The target is enoyl-[acyl-carrier-protein] reductase from the Terrabacteria group, possibly a single domain of it.

Target sequence: MKNYTTVGVSKAAVEALTRYLAVELAEKGIVVNAVSGGAVDTDALTHFPNRDELLADAANRTPAGRIVEAEDLANTVLFLLSKEAQMIRGQTIIVDGGISLLT

Starting binder: MSKERKHRKIRFKDLGNEGLSEEEKKAKKEFFKKIREIVKKKIKEKALEKGKDVKIKEVKNEEENRTDLFVYPAEDEEPDPDDEPIVFPPALL

Backbone model:
């Protein structure tokens, strides 16, 4: 028996696709979820002359007290791959420190 | 009872580029690359904690804006990218 997980999309307009694929592929033993980091990209900010101010403003607006980093997303991806997460299906998990909840 | 070997597939698909500048698109690609590198490192670390050795093959599809990671036991033959994957993770922006 083969087990595999299909990557879904992060936009709200396509959350239904993640749910659909999770149902369609479950009989094949495939777990499907999506992970989104929101729109913040620290690498893009490092190219602006006022990068320190932009990063501080983003961190101040983030409920968790800092902006999301690549490791935060990677940790969530790894958890969703674990057997402890096998009953999480068809979900879009937003990993952004809470900033998207303020809009 | 026959046991199938398990290969895991993690797909990173870059969505939401409509309306972004070329600089912003480049920054998103670098962010996804950072995530992929951390995921690969942590997968190898967790396998080593269990006394296992794994290999990871990275396959890019530029037309689809996606990169797949195939995770398989080091003693197995490298999986064919066209074979059905065993496991893949969620999509990322």
């Amino acid at each position: 028996m083969k087990n595999y997980t299909t990557v879904g999309v992060s936009k709200a307009a396509v959350e239904a696709l993640t749910r659909y694929l999770a149902v369609e592929l479950a009989e094949k033993g495939i777990v499907v979820n999506a992970v989104s980091g929101g729109a913040v990209d620290t690498d893009a900010l490092t190219h602006f002359p006022n990068r320190d101010e932009l990063l501080a403003d983003a961190a101040n607006r983030t409920p968790a007290g800092r902006i999301v980093e690549a490791e935060d997303l990677a940790n969530t991806v790894l958890f969703l791959l674990s057997k402890e997460a096998q009953m999480i299906r068809g979900q879009t998990i937003i990993v952004d420190g809470g900033i998207s909840l303020l809009t | 009872m026959s046991k199938e070997r398990k290969h895991r597939k993690i797909r990173f698909k870059d969505l939401g580029n409509e309306g972004l500048s070329e600089e912003e698109k480049k920054a998103k690609k670098e962010f996804f690359k950072k995530i992929r590198e951390i995921v690969k490192k942590k997968i190898k670390e967790k396998a080593l904690e269990k006394g296992k050795d794994v290999k990871i093959k990275e396959v890019k599809n530029e037309e689809e804006n996606r990169t797949d990671l195939f995770v398989y036991p080091a003693e197995d033959e490298e999986p064919d990218p066209d074979d059905e994957p065993i496991v893949f993770p969620p999509a990322l922006l």

All structures and changes in binding described here are predictions, not measurements.

## Trial 1: Positions 16, 23, 91 and 92

With G16V, E23Q, A91H and L92D, the binder is less likely to bind, by the model. In its last strand, Ala91 makes a backbone hydrogen bond to target Val35, and Leu92 packs on the same residue. His91 and Asp92 keep neither contact, and the pose changes. A charge probably suits this nonpolar spot poorly, though no change is tested alone.

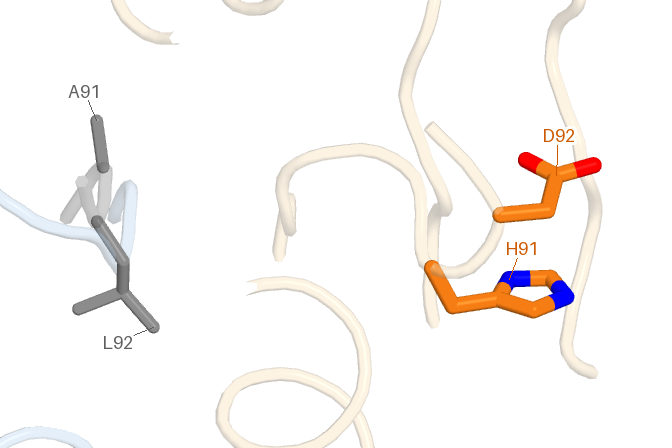
A91H and L92D, with the old binder laid onto the new pose and old side chains gray, new ones orange and no target residue (otherwise blue) near enough to draw. These views use one predicted model apiece and draw its polar contacts as dashes; the text follows the consensus of the predictions, so the two can differ.

## Trial 2: Positions 86 and 90

I86K and P90I come out ahead in the prediction and enter the baseline. The pose shifts, and Lys86 makes a backbone hydrogen bond to target Val31, where Ile86 only grazed Ile30. Ile90 keeps proline's packing on target Ala34 but not on Val35. Replacing proline frees a backbone NH and may favor strand pairing, but either change could be responsible.

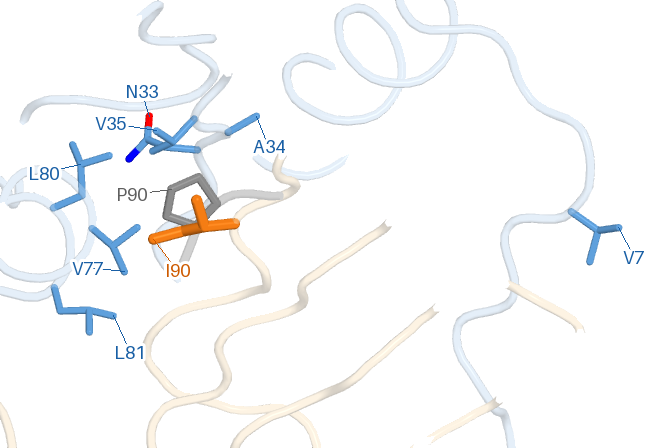
P90I among target Ala34, Val35, Val77, Leu80 and Leu81.

## Trial 3: Position 24

E24Q gives a predicted gain and is carried forward. Glu24, in the binder's first helix, only brushes target Asp41 and Ala44, whereas Gln24 hydrogen-bonds to Thr42 and Asp43. The amide plausibly suits this acidic stretch because it can donate hydrogen bonds and carries no negative charge.

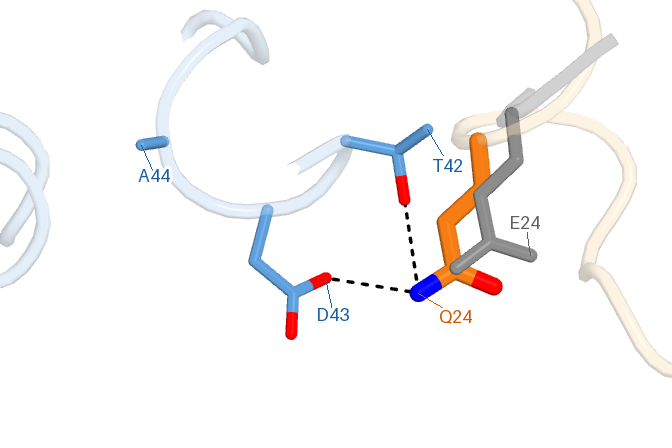
E24Q beside target Thr42, Asp43 and Ala44.

## Trial 4: Positions 87 and 93

V87Q and L93Q bring a predicted loss. Both glutamines make only glancing contacts, Gln87 with target Ile30 and Gln93 around Lys11 and Ser36. As the pose shifts, binder Gln24 loses its hydrogen bond to target Asp43, and nothing firm appears to replace it.

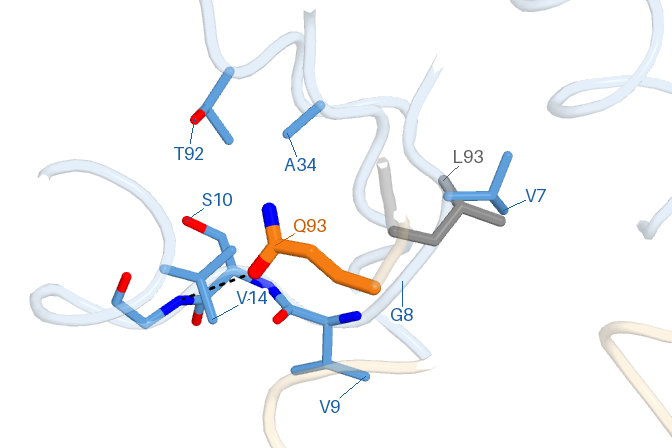
L93Q near target Ser10, Lys11, Val14 and Ala34.

## Trial 5: Positions 8, 24, 28 and 87

Together, R8L, Q24V, K28Y and V87A come out behind in the prediction. Val24 cannot make glutamine's side-chain hydrogen bonds, Tyr28 loosens lysine's packing on target Thr42, and Leu8 loses a faint contact with target Leu81. Ala87 adds little. The lost hydrogen bonds are a likely contributor.

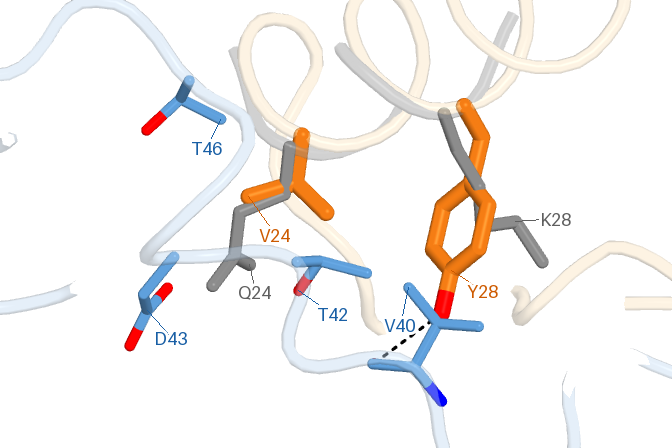
Q24V and K28Y facing target Val40, Thr42, Asp43 and Thr46.

## Trial 6: Positions 88 and 93

F88Y with L93Q makes the design less likely to bind, by the model. Both positions touch the target only lightly before and after, while binder Phe31 loses its packing on target Leu45. The contacts offer no clear explanation.

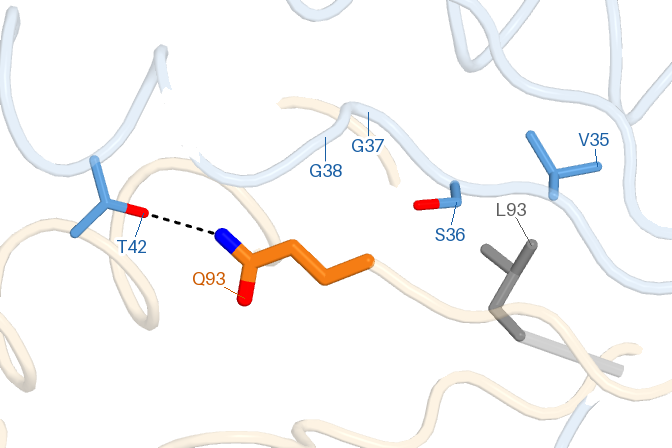
L93Q near target Val35, Ser36 and Gly37, with the old binder laid onto the new pose.

## Trial 7: Positions 84 and 93

For E84K and L93F, the result is a predicted loss. Phe93 improves on leucine's light contact, packing on target Lys11, Val14 and Ser36. However, reversing the charge at binder position 84 removes a salt bridge to target Lys28, and binder Gln24 again lets go of target Asp43. These costs may outweigh the added packing.

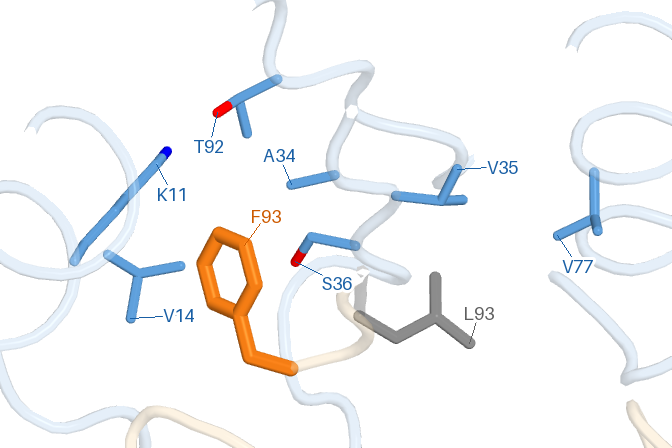
L93F against target Lys11, Val14 and Ser36.

## Trial 8: Positions 31, 46, 85 and 93

F31M, K46R, P85I and L93I leave predicted binding about level, so the baseline stays. Binder Phe31 spreads over target Val40, Leu45, Glu69, Ala70 and Leu73, while the slimmer Met31 holds only Ala70. New packing by Arg46 on target Leu78 and Ile85 on target Ile30 may compensate. Ile93 remains loosely placed.

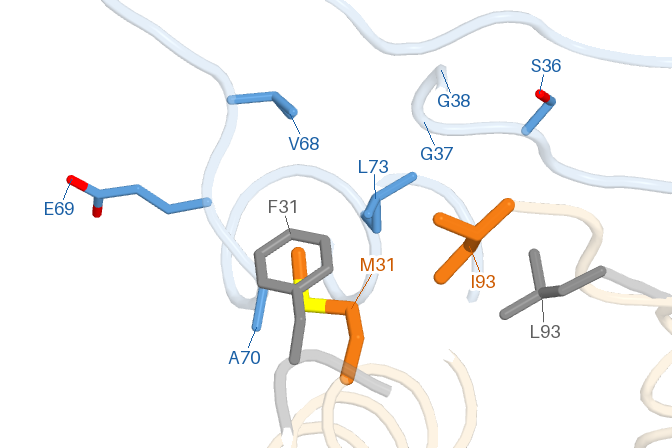
F31M and L93I, with target Ser36, Gly37, Glu69, Ala70 and Leu73.

## Trial 9: Positions 35, 87, 88 and 89

With I35V, V87Q, F88Y and P89D, the design is more likely to bind, by the model, and becomes the baseline. Binder Val35 keeps isoleucine's contacts with target Ala70, Leu73 and Ala74, but the last strand settles differently. Gln87 forms a backbone hydrogen bond with target Val31, and Asp89 does so with Val31 and Asn33. Tyr88 packs on target Val31 and Leu81 and hydrogen-bonds to the Leu81 backbone.

The binder now pairs along the target's strand, with Ile90 on target Val77, Leu80 and Leu81, although Gln24 leaves target Thr42. Removing Pro89 may permit this, since proline has no backbone NH to donate. V87Q and F88Y each appeared in earlier predicted losses, so context seems to matter, and no single change can take the credit.

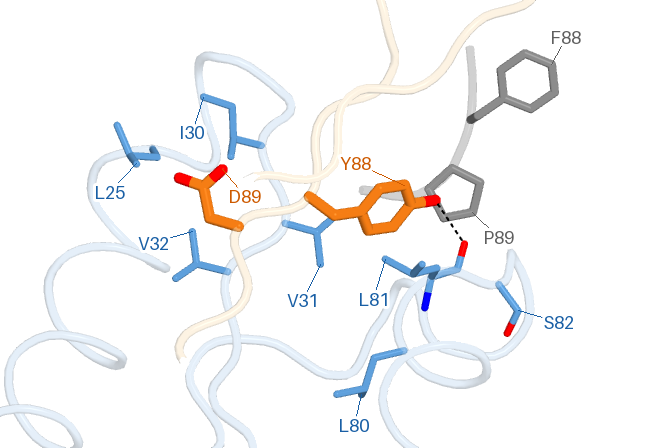
P89D and F88Y by target Ile30, Val31, Val32 and Leu81, with the old binder laid onto the new pose.

## Trial 10: Positions 24 and 90

Q24L and I90T produce a large predicted loss. Leu24 trades a faint contact with target Asp41 for packing on Asn3. The smaller, polar Thr90 abandons the target's Val77, Leu80 and Leu81 patch, and binder Gln87 unpairs from target Val31. Ile90 may therefore anchor the strand, though its change is not isolated.

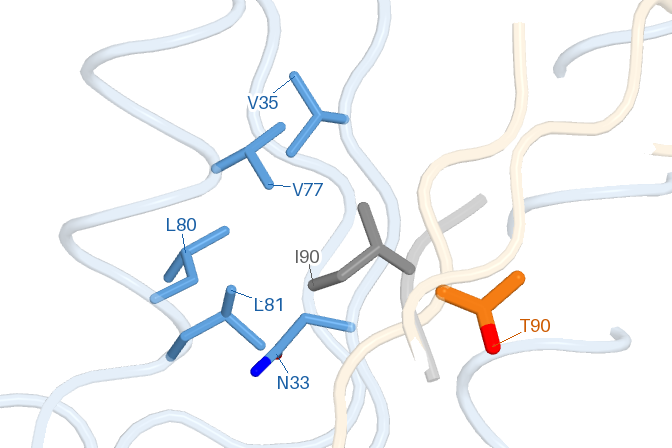
I90T near target Asn33, Val35, Val77, Leu80 and Leu81.

## Trial 11: Positions 16 and 18

G16M and E18L come out far behind in the prediction. In a binder loop, Gly16 and Glu18 both make backbone hydrogen bonds to target Val9. Both bonds vanish: Met16 packs on target Ser10 and Lys11, and Leu18 merely skims Thr6. The loop may depend on glycine's backbone freedom.

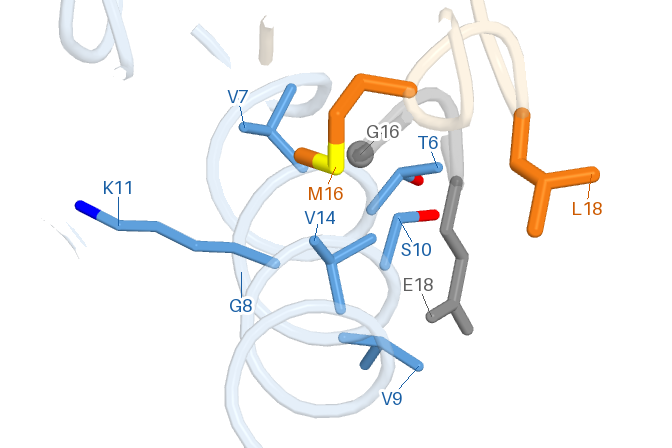
G16M and E18L beside target Thr6, Val9, Ser10 and Lys11.

## Trial 12: Positions 18 and 93

Predicted binding is essentially unchanged by E18N and L93H, and neither is kept. Asn18 gives up the bonds to target Val9 and Ser10 and packs on Gly8. His93 retains leucine's backbone bonds to target Val35, Ser36 and Gly37 and adds a hydrogen bond to Ser36. Glu18 thus looks replaceable, which casts some suspicion on G16M in trial 11.

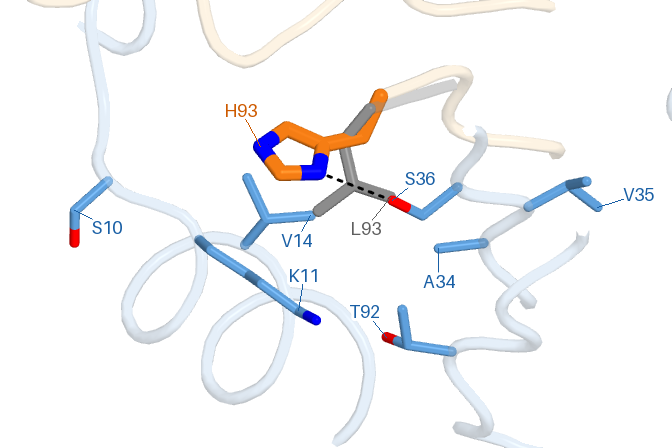
L93H among target Lys11, Val14, Val35 and Ser36.

## Trial 13: Position 92

L92V alone comes out behind in the prediction. Leu92 lightly touches target Val35 and Val77, and the shorter valine reaches only Val35. The pose shifts, and binder Gln87 and Asp89 stop packing on target Ile30. Leucine's length may help seat the strand.

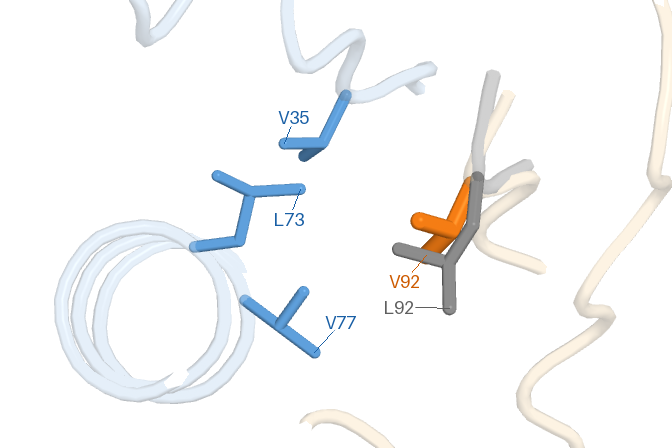
L92V near target Val35, Leu73 and Val77.

## Trial 14: Position 64

E64R leaves the binder less likely to bind, by the model. Neither side chain at this loop position contacts the target steadily, yet the pose shifts and binder Leu93 loses its bonds to target Ser36 and Gly37. Why is unclear from the contacts.

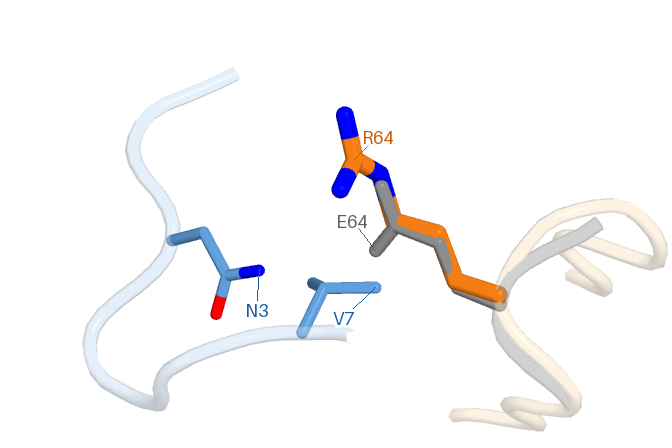
E64R with target Asn3 and Val7, the old binder laid onto the new pose.

## Trial 15: Positions 13, 42, 87 and 93

K13E, K42H, Q87A and L93F amount to a predicted loss. His42 still packs on target Leu78 but lacks lysine's salt bridge to Glu71, and Ala87 loses the backbone bond to target Val31. These losses probably outweigh Phe93's extra contact with target Thr92. Binder position 13 has no steady contact either way.

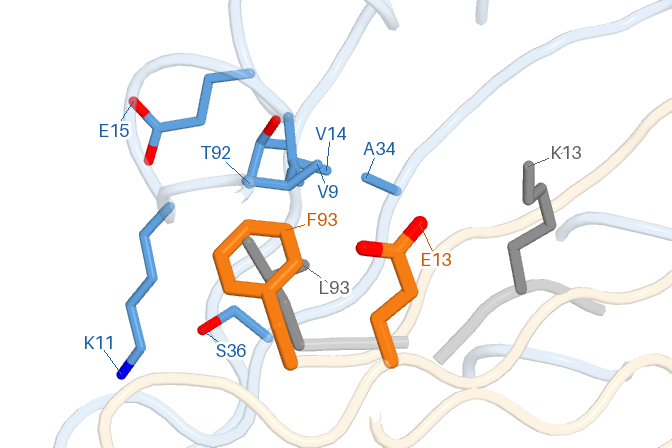
L93F and K13E, with target Lys11, Val14, Glu15, Ser36 and Thr92.

## Trial 16: Position 93

L93N comes out about even in the prediction and is not adopted. Asn93 loses the packing on target Lys11 but keeps the backbone bonds to Val35, Ser36 and Gly37. Here the backbone seems to matter more than the side chain.

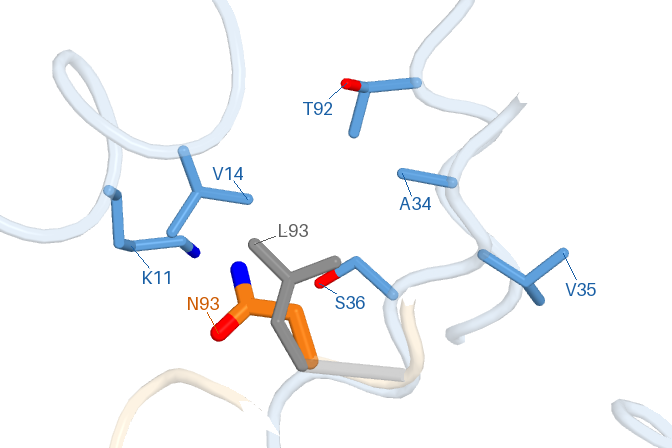
L93N by target Lys11, Val14, Val35 and Ser36.

## Trial 17: Position 27

With A27I, the design is far less likely to bind, by the model. Ala27, in the first helix, has no steady contact, while Ile27 packs on target Leu45 and Thr46. But the pose shifts, binder Gln87 unpairs from target Val31, and binder Phe12 leaves target Val77. The extra bulk may lever the binder out of place.

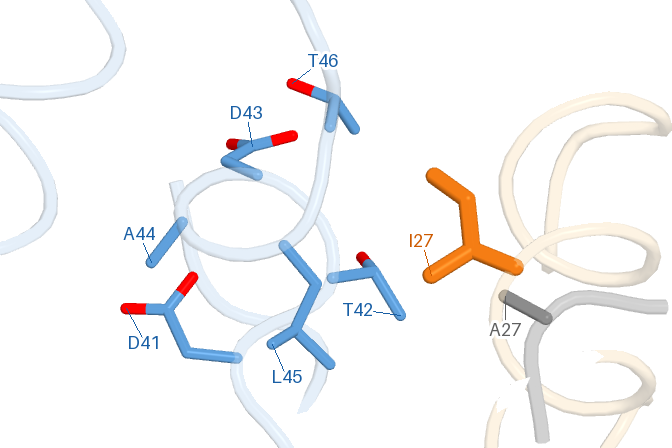
A27I against target Leu45 and Thr46.

## What the predictions favor

The best design is that of trial 9, carrying E24Q, I35V, I86K, V87Q, F88Y, P89D and P90I. It shows a large predicted gain over the start, with a confidently modelled interface.

Final binder: MSKERKHRKIRFKDLGNEGLSEEQKKAKKEFFKKVREIVKKKIKEKALEKGKDVKIKEVKNEEENRTDLFVYPAEDEEPDPDDEPKQYDIALL

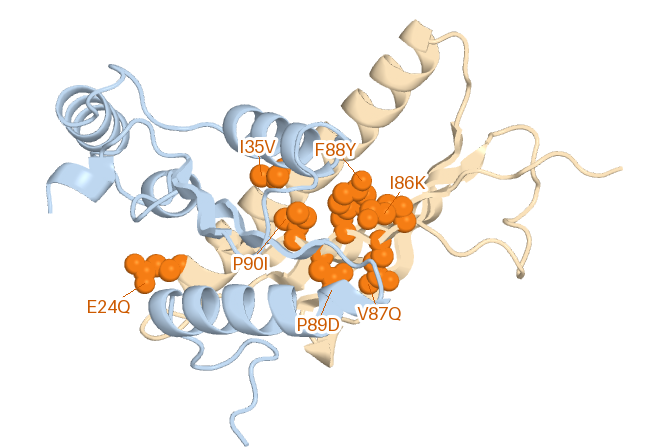
The final complex, with the target pale blue, the binder pale orange and side chains that differ from the start as orange spheres.

The predictions favor a binder strand, residues 87 to 93, whose backbone pairs with target Val31 through Gly37. It appears to do best without prolines at 89 and 90, with tyrosine at 88, isoleucine at 90 against target Val77, Leu80 and Leu81, and leucine at 92. Position 93 tolerates polar side chains.

On the binder's helix, nonpolar Phe31, Val35, Ile38 and Val39 cover the target helix from Ala70 to Val77, and Lys42 supplies a positive charge for target Glu71. Glutamine is preferred to glutamate at binder position 24, though its hydrogen bonds do not persist. The loop around binder Gly16 adds backbone bonds to target Val9.

The model argues against bulk at binder position 27, a shorter side chain at 92 and reversing the charge at 64. Less certainly, since these changes came in combinations, it disfavors replacing Gly16 or making position 90 small and polar. New packing is a poor trade when it disturbs the strand pairing.